# Mutating a minibinder against a protein-tyrosine-phosphatase

The target was a protein-tyrosine-phosphatase from an Acidobacteriota bacterium, possibly one domain of it.

Target sequence: MHTVFSLLTPEEEQDLDLAHEERETRARGMTFRSFPIPDRQVPDSETRLAKVLEKLDEELASGTNVVLHCRQGIGRSGLVAACLLVTKGLETKAALKRLSAARGALVPETNEQRRWIDHFANTFANLK

Starting minibinder sequence: QFPHYKPEDVGKIVTLPSGEKYEVKNAMEFEGERYYAAARDGSTEYLLKRDADDPNSPIRRVPKSEPKAFRIALFIYGIVIPSPRRR

The two are predicted to dock like this:
């Protein structure tokens, strides 16, 4: 059982032949959730990302596998996945190393995304 | 059923029978095929495949109309996070 968590904008869904992604996902008995982030950019708030991470964790805890995607799985998806690992206790460096090894490429895609992840991790640690 | 990602293939150049060359951006094996998300000239992304059992089999594009193409795109353009209760 899968939940699809899409970070694509509607325009990008057309570019990747994923138009109607929600309909096709539901037709296959999967759950579809959307949290669009513009390509090569970052979430606009840590609070909104925290809500996304709660939903991801709920889906995983229910026994559901999650497909988290953007265009290449290393930028926006890597940012969100890294932040999830941080909330589960990994240091940022360890989280990014694990994700980068799994993809064969550096995660995340941009320096701005990397700085955002570092800021999120520091904020999360200070709130504990 | 989950893909088996091949990060060691990222950055390699693959050549189609036409002679066209692509840089691999992601690679995975899934249901007997090896799939590539690949770029030509650095700007256009393509979904390619070859037989998983024969590393020298011809590489070909995945038809967009193929029913399997939707799942392949989801997996190869994303991160699959397995539930801790099942893989």
């Amino acid at each position: 059982m899968h939940t699809v968590f899409s970070l694509l904008t509607p325009e990008e869904e057309q570019d990747l032949d994923l138009a109607h992604e929600e309909r096709e996902t539901r037709a296959r008995g999967m759950t579809f959730r959307s949290f669009p982030i513009p390509d090569r950019q970052v979430p606009d708030s840590e609070t909104r990302l925290a809500k996304v991470l709660e939903k991801l964790d709920e889906e995983l805890a229910s026994g559901t596998n999650v497909v988290l995607h953007c265009r290449q799985g290393i930028g926006r998806s890597g940012l969100v996945a890294a932040c999830l690992l941080v909330t589960k206790g990994l240091e940022t460096k360890a989280a990014l190393k694990r994700l980068s090894a799994a993809r064969g490429a550096l995660v995340p895609e941009t320096n701005e995304q990397r700085r955002w992840i570092d800021h999120f991790a520091n904020t999360f640690a200070n709130l504990k | 059923q989950f893909p088996h990602y091949k990060p060691e293939d990222v950055g390699k150049i693959v050549t189609l029978p036409s002679g066209e060359k692509y840089e691999v951006k992601n690679a995975m094996e899934f249901e007997g095929e090896r799939y590539y998300a690949a770029a030509r000239d650095g700007s256009t992304e393509y979904l390619l495949k070859r037989d998983a059992d024969d590393p020298n089999s011809p590489i070909r594009r995945v038809p967009k109309s193929e029913p399997k193409a939707f799942r392949i795109a989801l997996f190869i353009y994303g991160i699959v996070i397995p539930s801790p209760r099942r893989r």

Every structure and outcome here was computed, and none was measured.

## Step 1: P7S and S83V

Both mutations lay in binder loops. Pro7 had rested on the target's Ala102, while Ser83 had touched Gly63 and Thr64 and hydrogen-bonded with Leu60 and Asn65. The predicted outcome was a loss of affinity.

The variant could not be placed reliably on the target. Valine lacks serine's hydroxyl and serine lacks proline's rigidity, so either mutation could have been responsible.

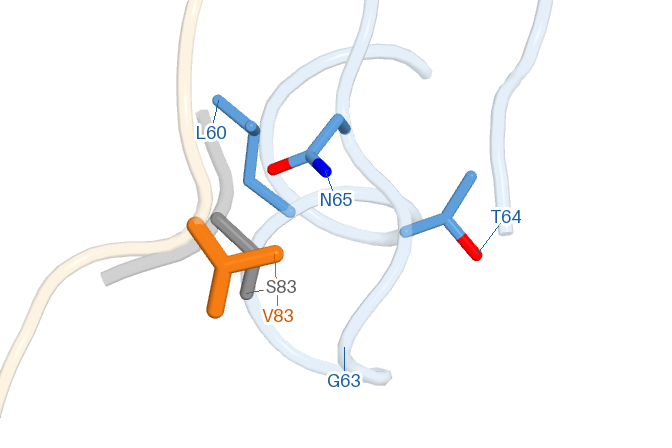
S83V beside target Leu60, Gly63, Thr64 and Asn65, with the old side chain gray, the new one orange and target residues blue. Dashes in these pictures mark polar contacts in a single prediction; the text follows the consensus of the predictions, so the two can differ.

## Step 2: K64R and F70M

The binder's loop residue Lys64 had formed a salt bridge with target Asp17. Phe70, in the binder's first helix, had lain against target Leu18, Glu21, Glu24, Thr25 and Arg28. With both replaced, modelled binding dropped.

No dependable binding arrangement emerged. Arginine kept the charge and methionine stayed nonpolar, but their different shapes may have fitted less well.

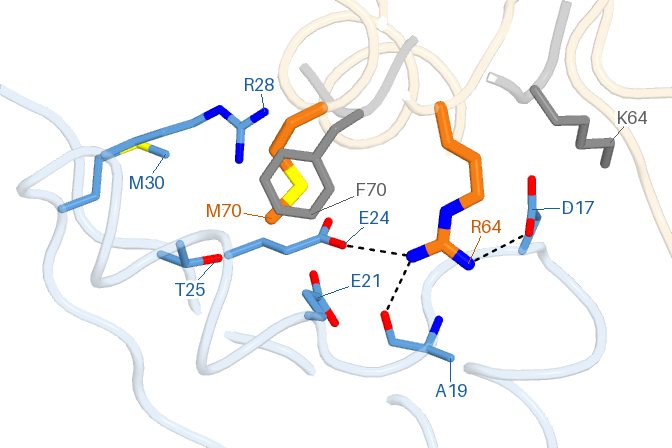
K64R and F70M near target Asp17, Glu21, Glu24, Thr25 and Arg28.

## Step 3: F70K and S83L

These mutations removed the binder's Phe70 ring from the target helix around Glu24, and its Ser83 hydroxyl from beside target Leu60. Relative to the working design, still the starting sequence, they seemed to leave predicted complex formation about unchanged.

The binder shifted. Lys70 touched target Leu18 and paired with Asp17, which lost its salt bridge to binder Lys64, while Leu83 met target Arg98 and Leu99. New contacts probably just offset old ones, and the pair was dropped.

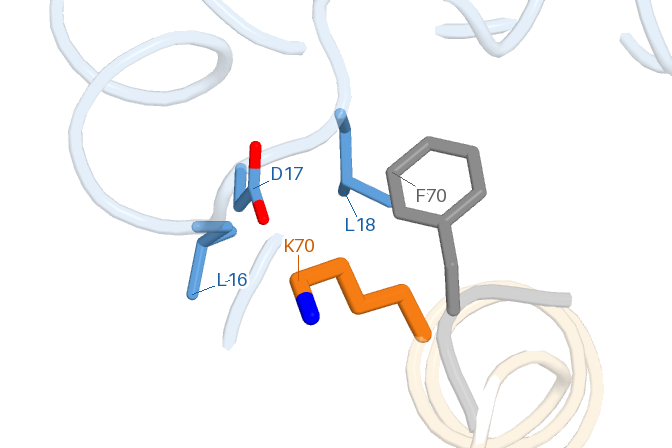
F70K near target Leu16, Asp17 and Leu18, with the old binder laid onto the new pose.

## Step 4: T44K

Thr44, in a binder loop, had made no lasting contact with the target. T44K appeared to have little effect on predicted binding and was set aside.

Lys44 formed a salt bridge with target Asp17, and binder Tyr5 reached target Arg103. However, binder Glu45 lost its hydrogen bond to target Gln72, and binder Leu74 left target His69. The gains and losses may have cancelled.

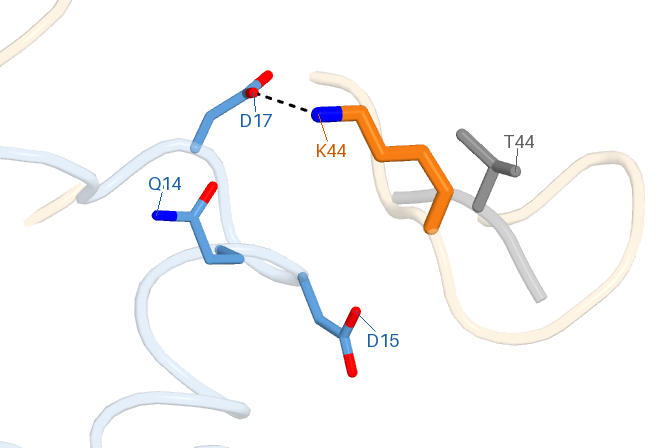
T44K near target Gln14, Asp15 and Asp17, with the old binder laid onto the new pose.

## Step 5: T44K and F70L

The mutation of binder Thr44, which had no stable partner, was now combined with one at Phe70, which had spanned target residues from Leu18 to Arg28. The predicted outcome was a large gain of affinity, and this became the working design.

Leu70 packed against target Glu24 and Arg28, while Lys44 only grazed Asp15 and Arg71. Binder Ser43 hydrogen-bonded with those last two residues, and Tyr5 met target Arg103. Since T44K alone had been neutral, F70L made the difference, at least alongside Lys44. Leucine touched less of the target, but its smaller bulk may have let the binder settle better.

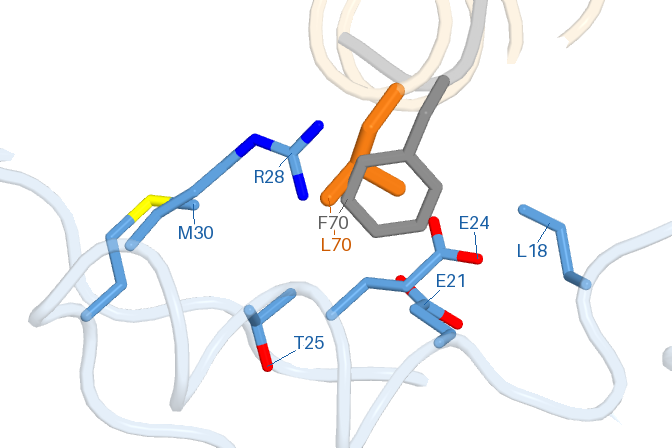
F70L beside target Leu18, Glu21, Glu24, Thr25 and Arg28.

## Step 6: Y77R

Tyr77, in the binder's first helix, had packed against target Leu16 and Arg71 and made backbone hydrogen bonds with Cys70 and Gly73. With Y77R, modelled binding rose, and the mutation joined the working design.

Arg77 kept those contacts and added a hydrogen bond to the backbone of target Arg71. Binder Leu74 also gained target Glu21 and His69. Arginine's long stem probably preserved the packing while its tip supplied the new bond.

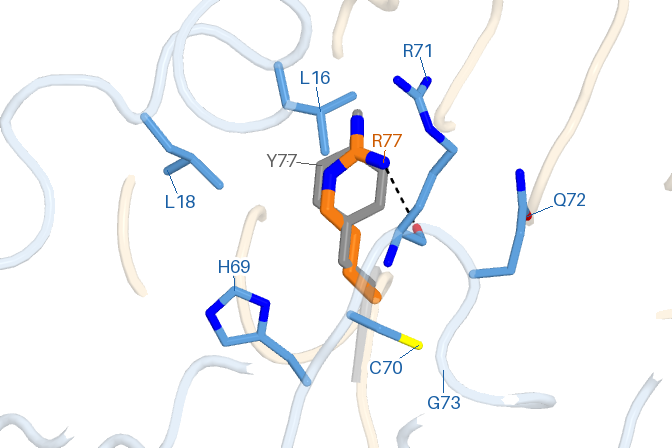
Y77R beside target Leu16, Cys70, Arg71 and Gly73.

## Step 7: L70P

The binder's Leu70 had rested on target Glu24 and Arg28. Relative to the working design, L70P seemed to strongly disfavor the predicted complex.

The binder no longer had a reliable position. Proline lacks a backbone amide hydrogen and may have distorted the helix that also carries Leu74 and Arg77.

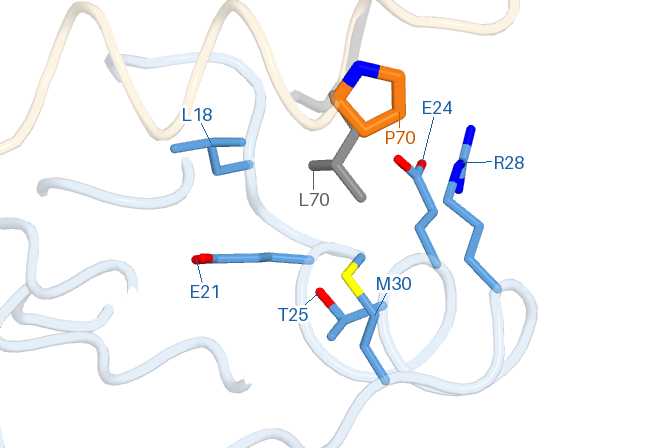
L70P near target Glu24 and Arg28, with the variant laid onto the earlier design's pose.

## Step 8: L70E

This mutation put a negative charge where binder Leu70 had lain against target Glu24 and Arg28. It appeared to impair predicted binding severely.

Glu70 formed a salt bridge with Arg28 but sat close to the like-charged Glu24, and binder Arg77 lost its bond to the target Arg71 backbone. Repulsion and lost nonpolar packing probably outweighed the ion pair.

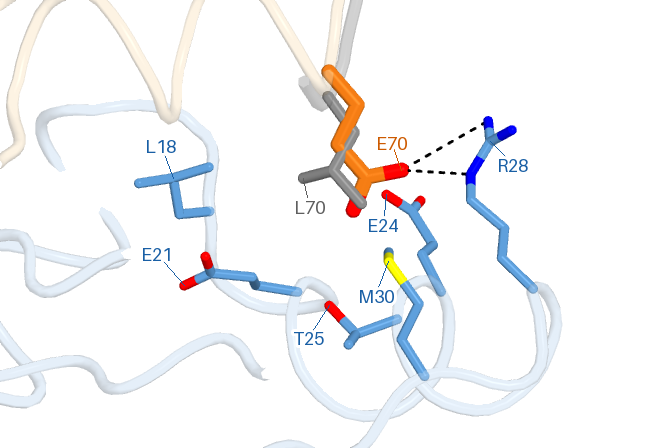
L70E beside target Glu24 and Arg28.

## Step 9: F75W and R77L

In the binder's first helix, Phe75 had touched target His2 and Val67, and Arg77 had engaged Leu16 and the loop around Arg71. The predicted outcome was a large loss of affinity.

No trustworthy complex was obtained. Tryptophan may have been too bulky, and leucine cannot form a side-chain hydrogen bond, but their effects could not be separated.

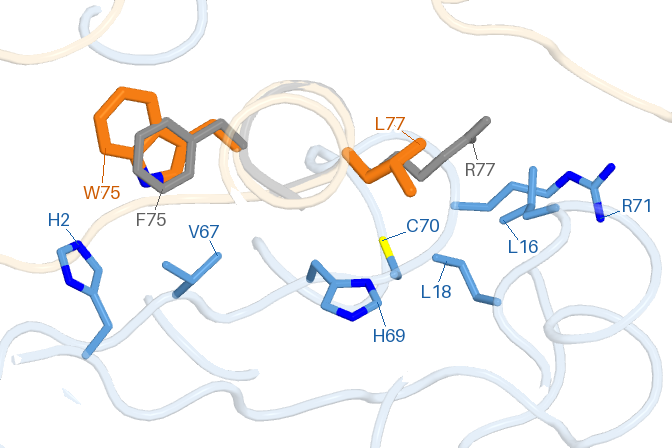
F75W and R77L near target His2, Leu16, Val67 and Arg71.

## Step 10: Y5D and L70Y

The binder's loop residue Tyr5 had packed against and hydrogen-bonded to target Arg103, while Leu70 had touched Glu24 and Arg28. With both mutations, modelled binding fell sharply.

Asp5 found no lasting partner despite being opposite in charge to Arg103. Tyr70 spread across the target helix and hydrogen-bonded to Glu21 and Thr25, yet binder Arg77 and Gly78 lost bonds to target Arg71 and Arg103, respectively. The missing ring at position 5, the added bulk at 70, or both may have unseated the binder.

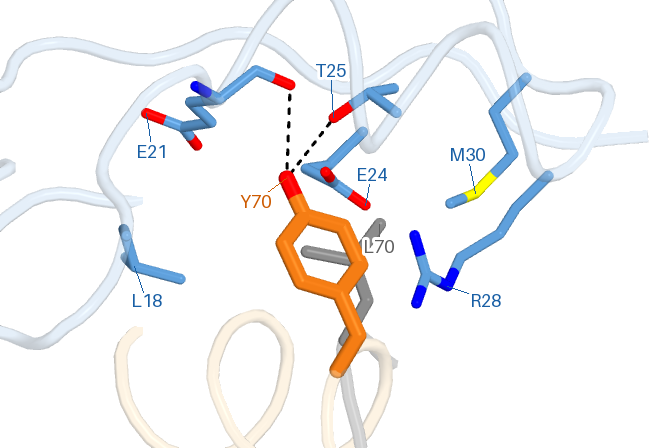
L70Y beside target Leu18, Glu21, Glu24, Thr25 and Arg28.

## Step 11: Y5F

Y5F removed only the hydroxyl of binder Tyr5, which had both packed against and hydrogen-bonded to target Arg103. Relative to the working design, it seemed to leave predicted complex formation unaffected, and Tyr5 was retained.

Phe5 still lay against Arg103 without the hydrogen bond, suggesting that the hydroxyl contributed little.

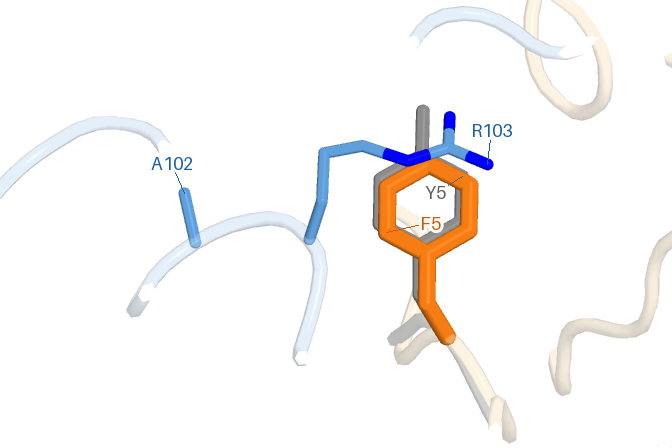
Y5F beside target Ala102 and Arg103.

## Step 12: N26L and I76S

Asn26, on a binder strand, had hydrogen-bonded to target Arg103 and the backbone of Gln72. The binder's helical Ile76 had bonded to Arg103 through its own backbone. The pair of mutations appeared to impair predicted binding greatly.

Ser76 kept the backbone bond, but Leu26 merely touched Arg103, and binder Tyr5 and Ser43 lost contacts. The polar network probably mattered, although losing isoleucine's bulk could also have weakened the binder's fold.

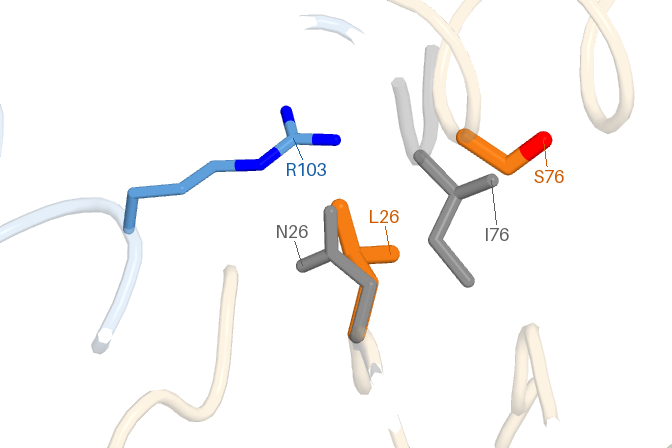
N26L and I76S near target Arg103, with the old binder laid onto the new pose.

## Step 13: I81S

Ile81, on the binder's fifth strand, had packed against target Leu60 and Leu68 and paired its backbone with Val66. For I81S, the predicted outcome was a large loss of affinity.

The variant could not be positioned with confidence. Small, polar serine probably failed to cover the leucines, removing a hydrophobic anchor.

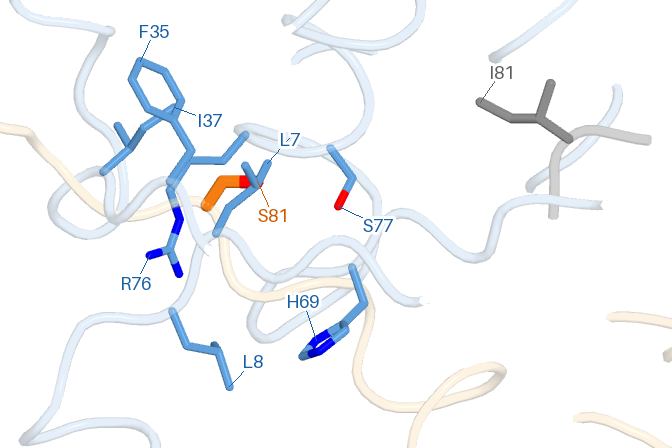
I81S with target Leu7, Leu8, Phe35, Ile37 and His69, the variant laid onto the earlier design's pose.

## Step 14: F75Q and I79E

The binder's Phe75 had rested on target His2 and Val67. Its strand residue Ile79 had paired with the backbone of target Leu68 and packed against Ser77, Leu99 and Arg103. With both made polar, modelled binding dropped steeply.

Gln75 only brushed Arg103, and Glu79 kept the backbone pairing but lost the packing. Either site may have needed a nonpolar side chain.

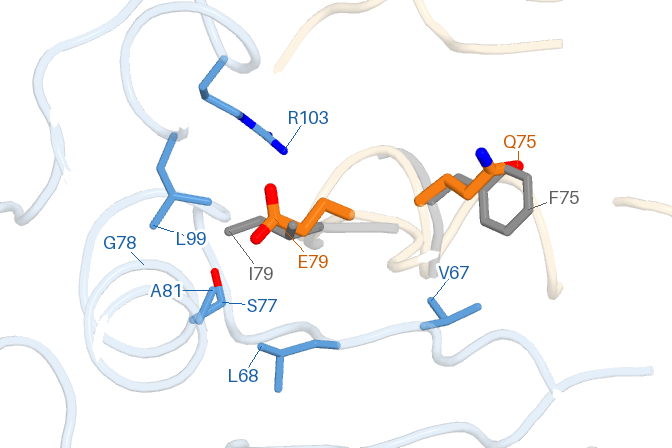
F75Q and I79E near target Val67, Leu68, Ser77, Leu99 and Arg103.

## Step 15: L70I and L74Y

On the binder's helix, Leu70 had touched target Glu24 and Arg28, and Leu74 had touched Val4, Glu21 and His69. Relative to the working design, the mutations seemed to disfavor the predicted complex.

Ile70 retained only Arg28. Tyr74 kept leucine's partners and added hydrogen bonds to target Glu21 and Thr25, but binder Arg77 lost its bond to the target Arg71 backbone. Either new shape may have nudged the helix out of place.

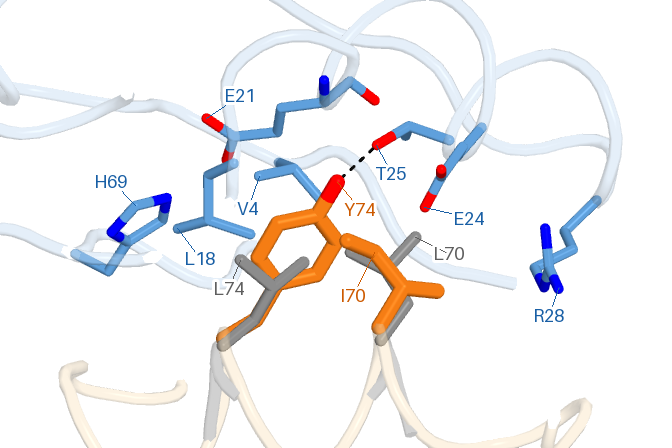
L70I and L74Y near target Val4, Glu21, Thr25, Arg28 and His69.

## Step 16: I79L

The binder's Ile79 had sat against target Ser77, Leu99 and Arg103 while pairing with Leu68. I79L appeared to have no clear effect on predicted binding and was not adopted.

Leu79 kept all of these except Leu99. Similar size and hydrophobicity probably sufficed here.

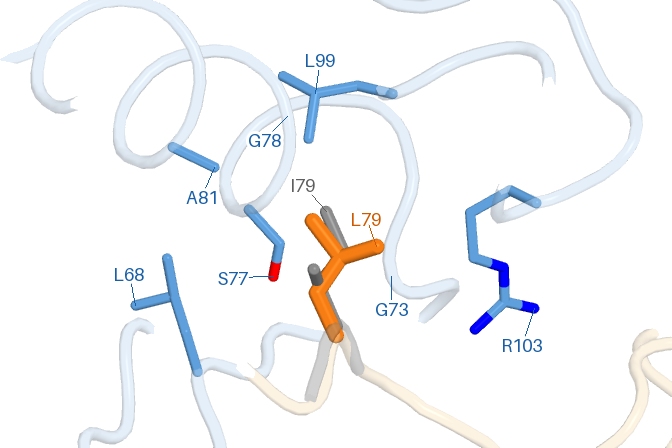
I79L beside target Leu68, Ser77, Leu99 and Arg103.

## Step 17: I81D

This mutation introduced a charge where binder Ile81 had covered target Leu60 and Leu68 and paired with Val66. The predicted outcome was a large loss of affinity.

The binder shifted, Asp81 held no stable contact, and binder Ser83 lost its bond to target Leu60. As with serine, a short polar side chain was probably a poor match for the leucines.

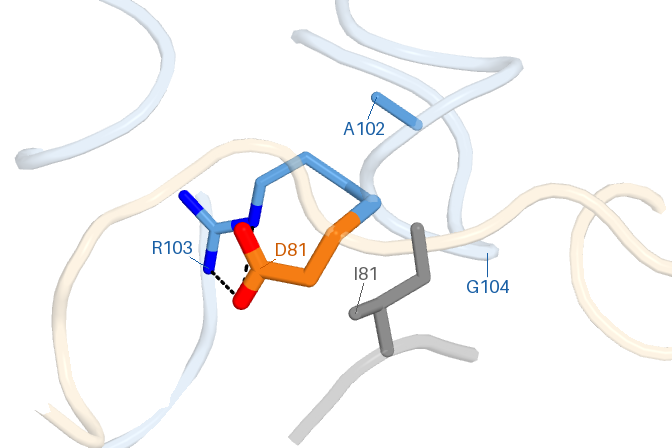
I81D near target Ala102, Arg103 and Gly104, with the old binder laid onto the new pose.

## The final design

The best design carried T44K, F70L and Y77R. It was predicted to bind far better than the start, with a confidently modelled interface.

Final sequence: QFPHYKPEDVGKIVTLPSGEKYEVKNAMEFEGERYYAAARDGSKEYLLKRDADDPNSPIRRVPKSEPKALRIALFIRGIVIPSPRRR

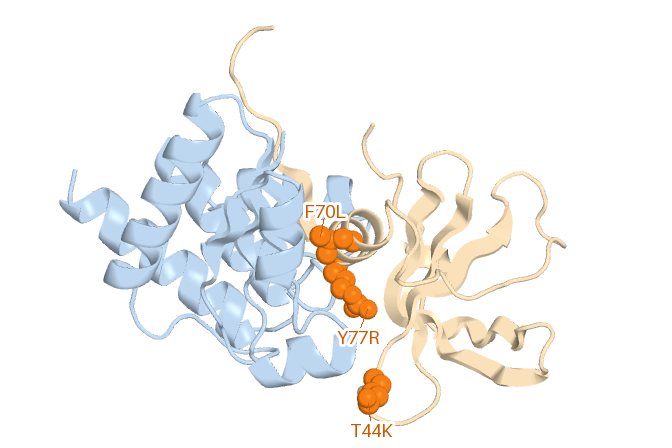
The final complex, with the target pale blue, the binder pale orange and the side chains that differ from the start as orange spheres.

## What the target wanted from a binder

The predictions favored a binder strand paired with target Val66 and Leu68 and carrying hydrophobic side chains: isoleucine at 81, and isoleucine or leucine at 79. On the binder's helix, they favored leucine at 70, against target Glu24 and Arg28, and arginine at 77, bonded to the target Arg71 backbone.

Binder Leu74, Phe75, Asn26, Ser83 and Lys64 also carried the interface, though they were only ever changed alongside other mutations. Either tyrosine or phenylalanine served at binder position 5, against target Arg103, and Lys44 showed no benefit alone.

The predictions disfavored serine or aspartate at binder position 81 and proline or glutamate at 70. They also argued against adding a salt bridge or hydrogen bond at the expense of existing packing or of the bond from binder Arg77.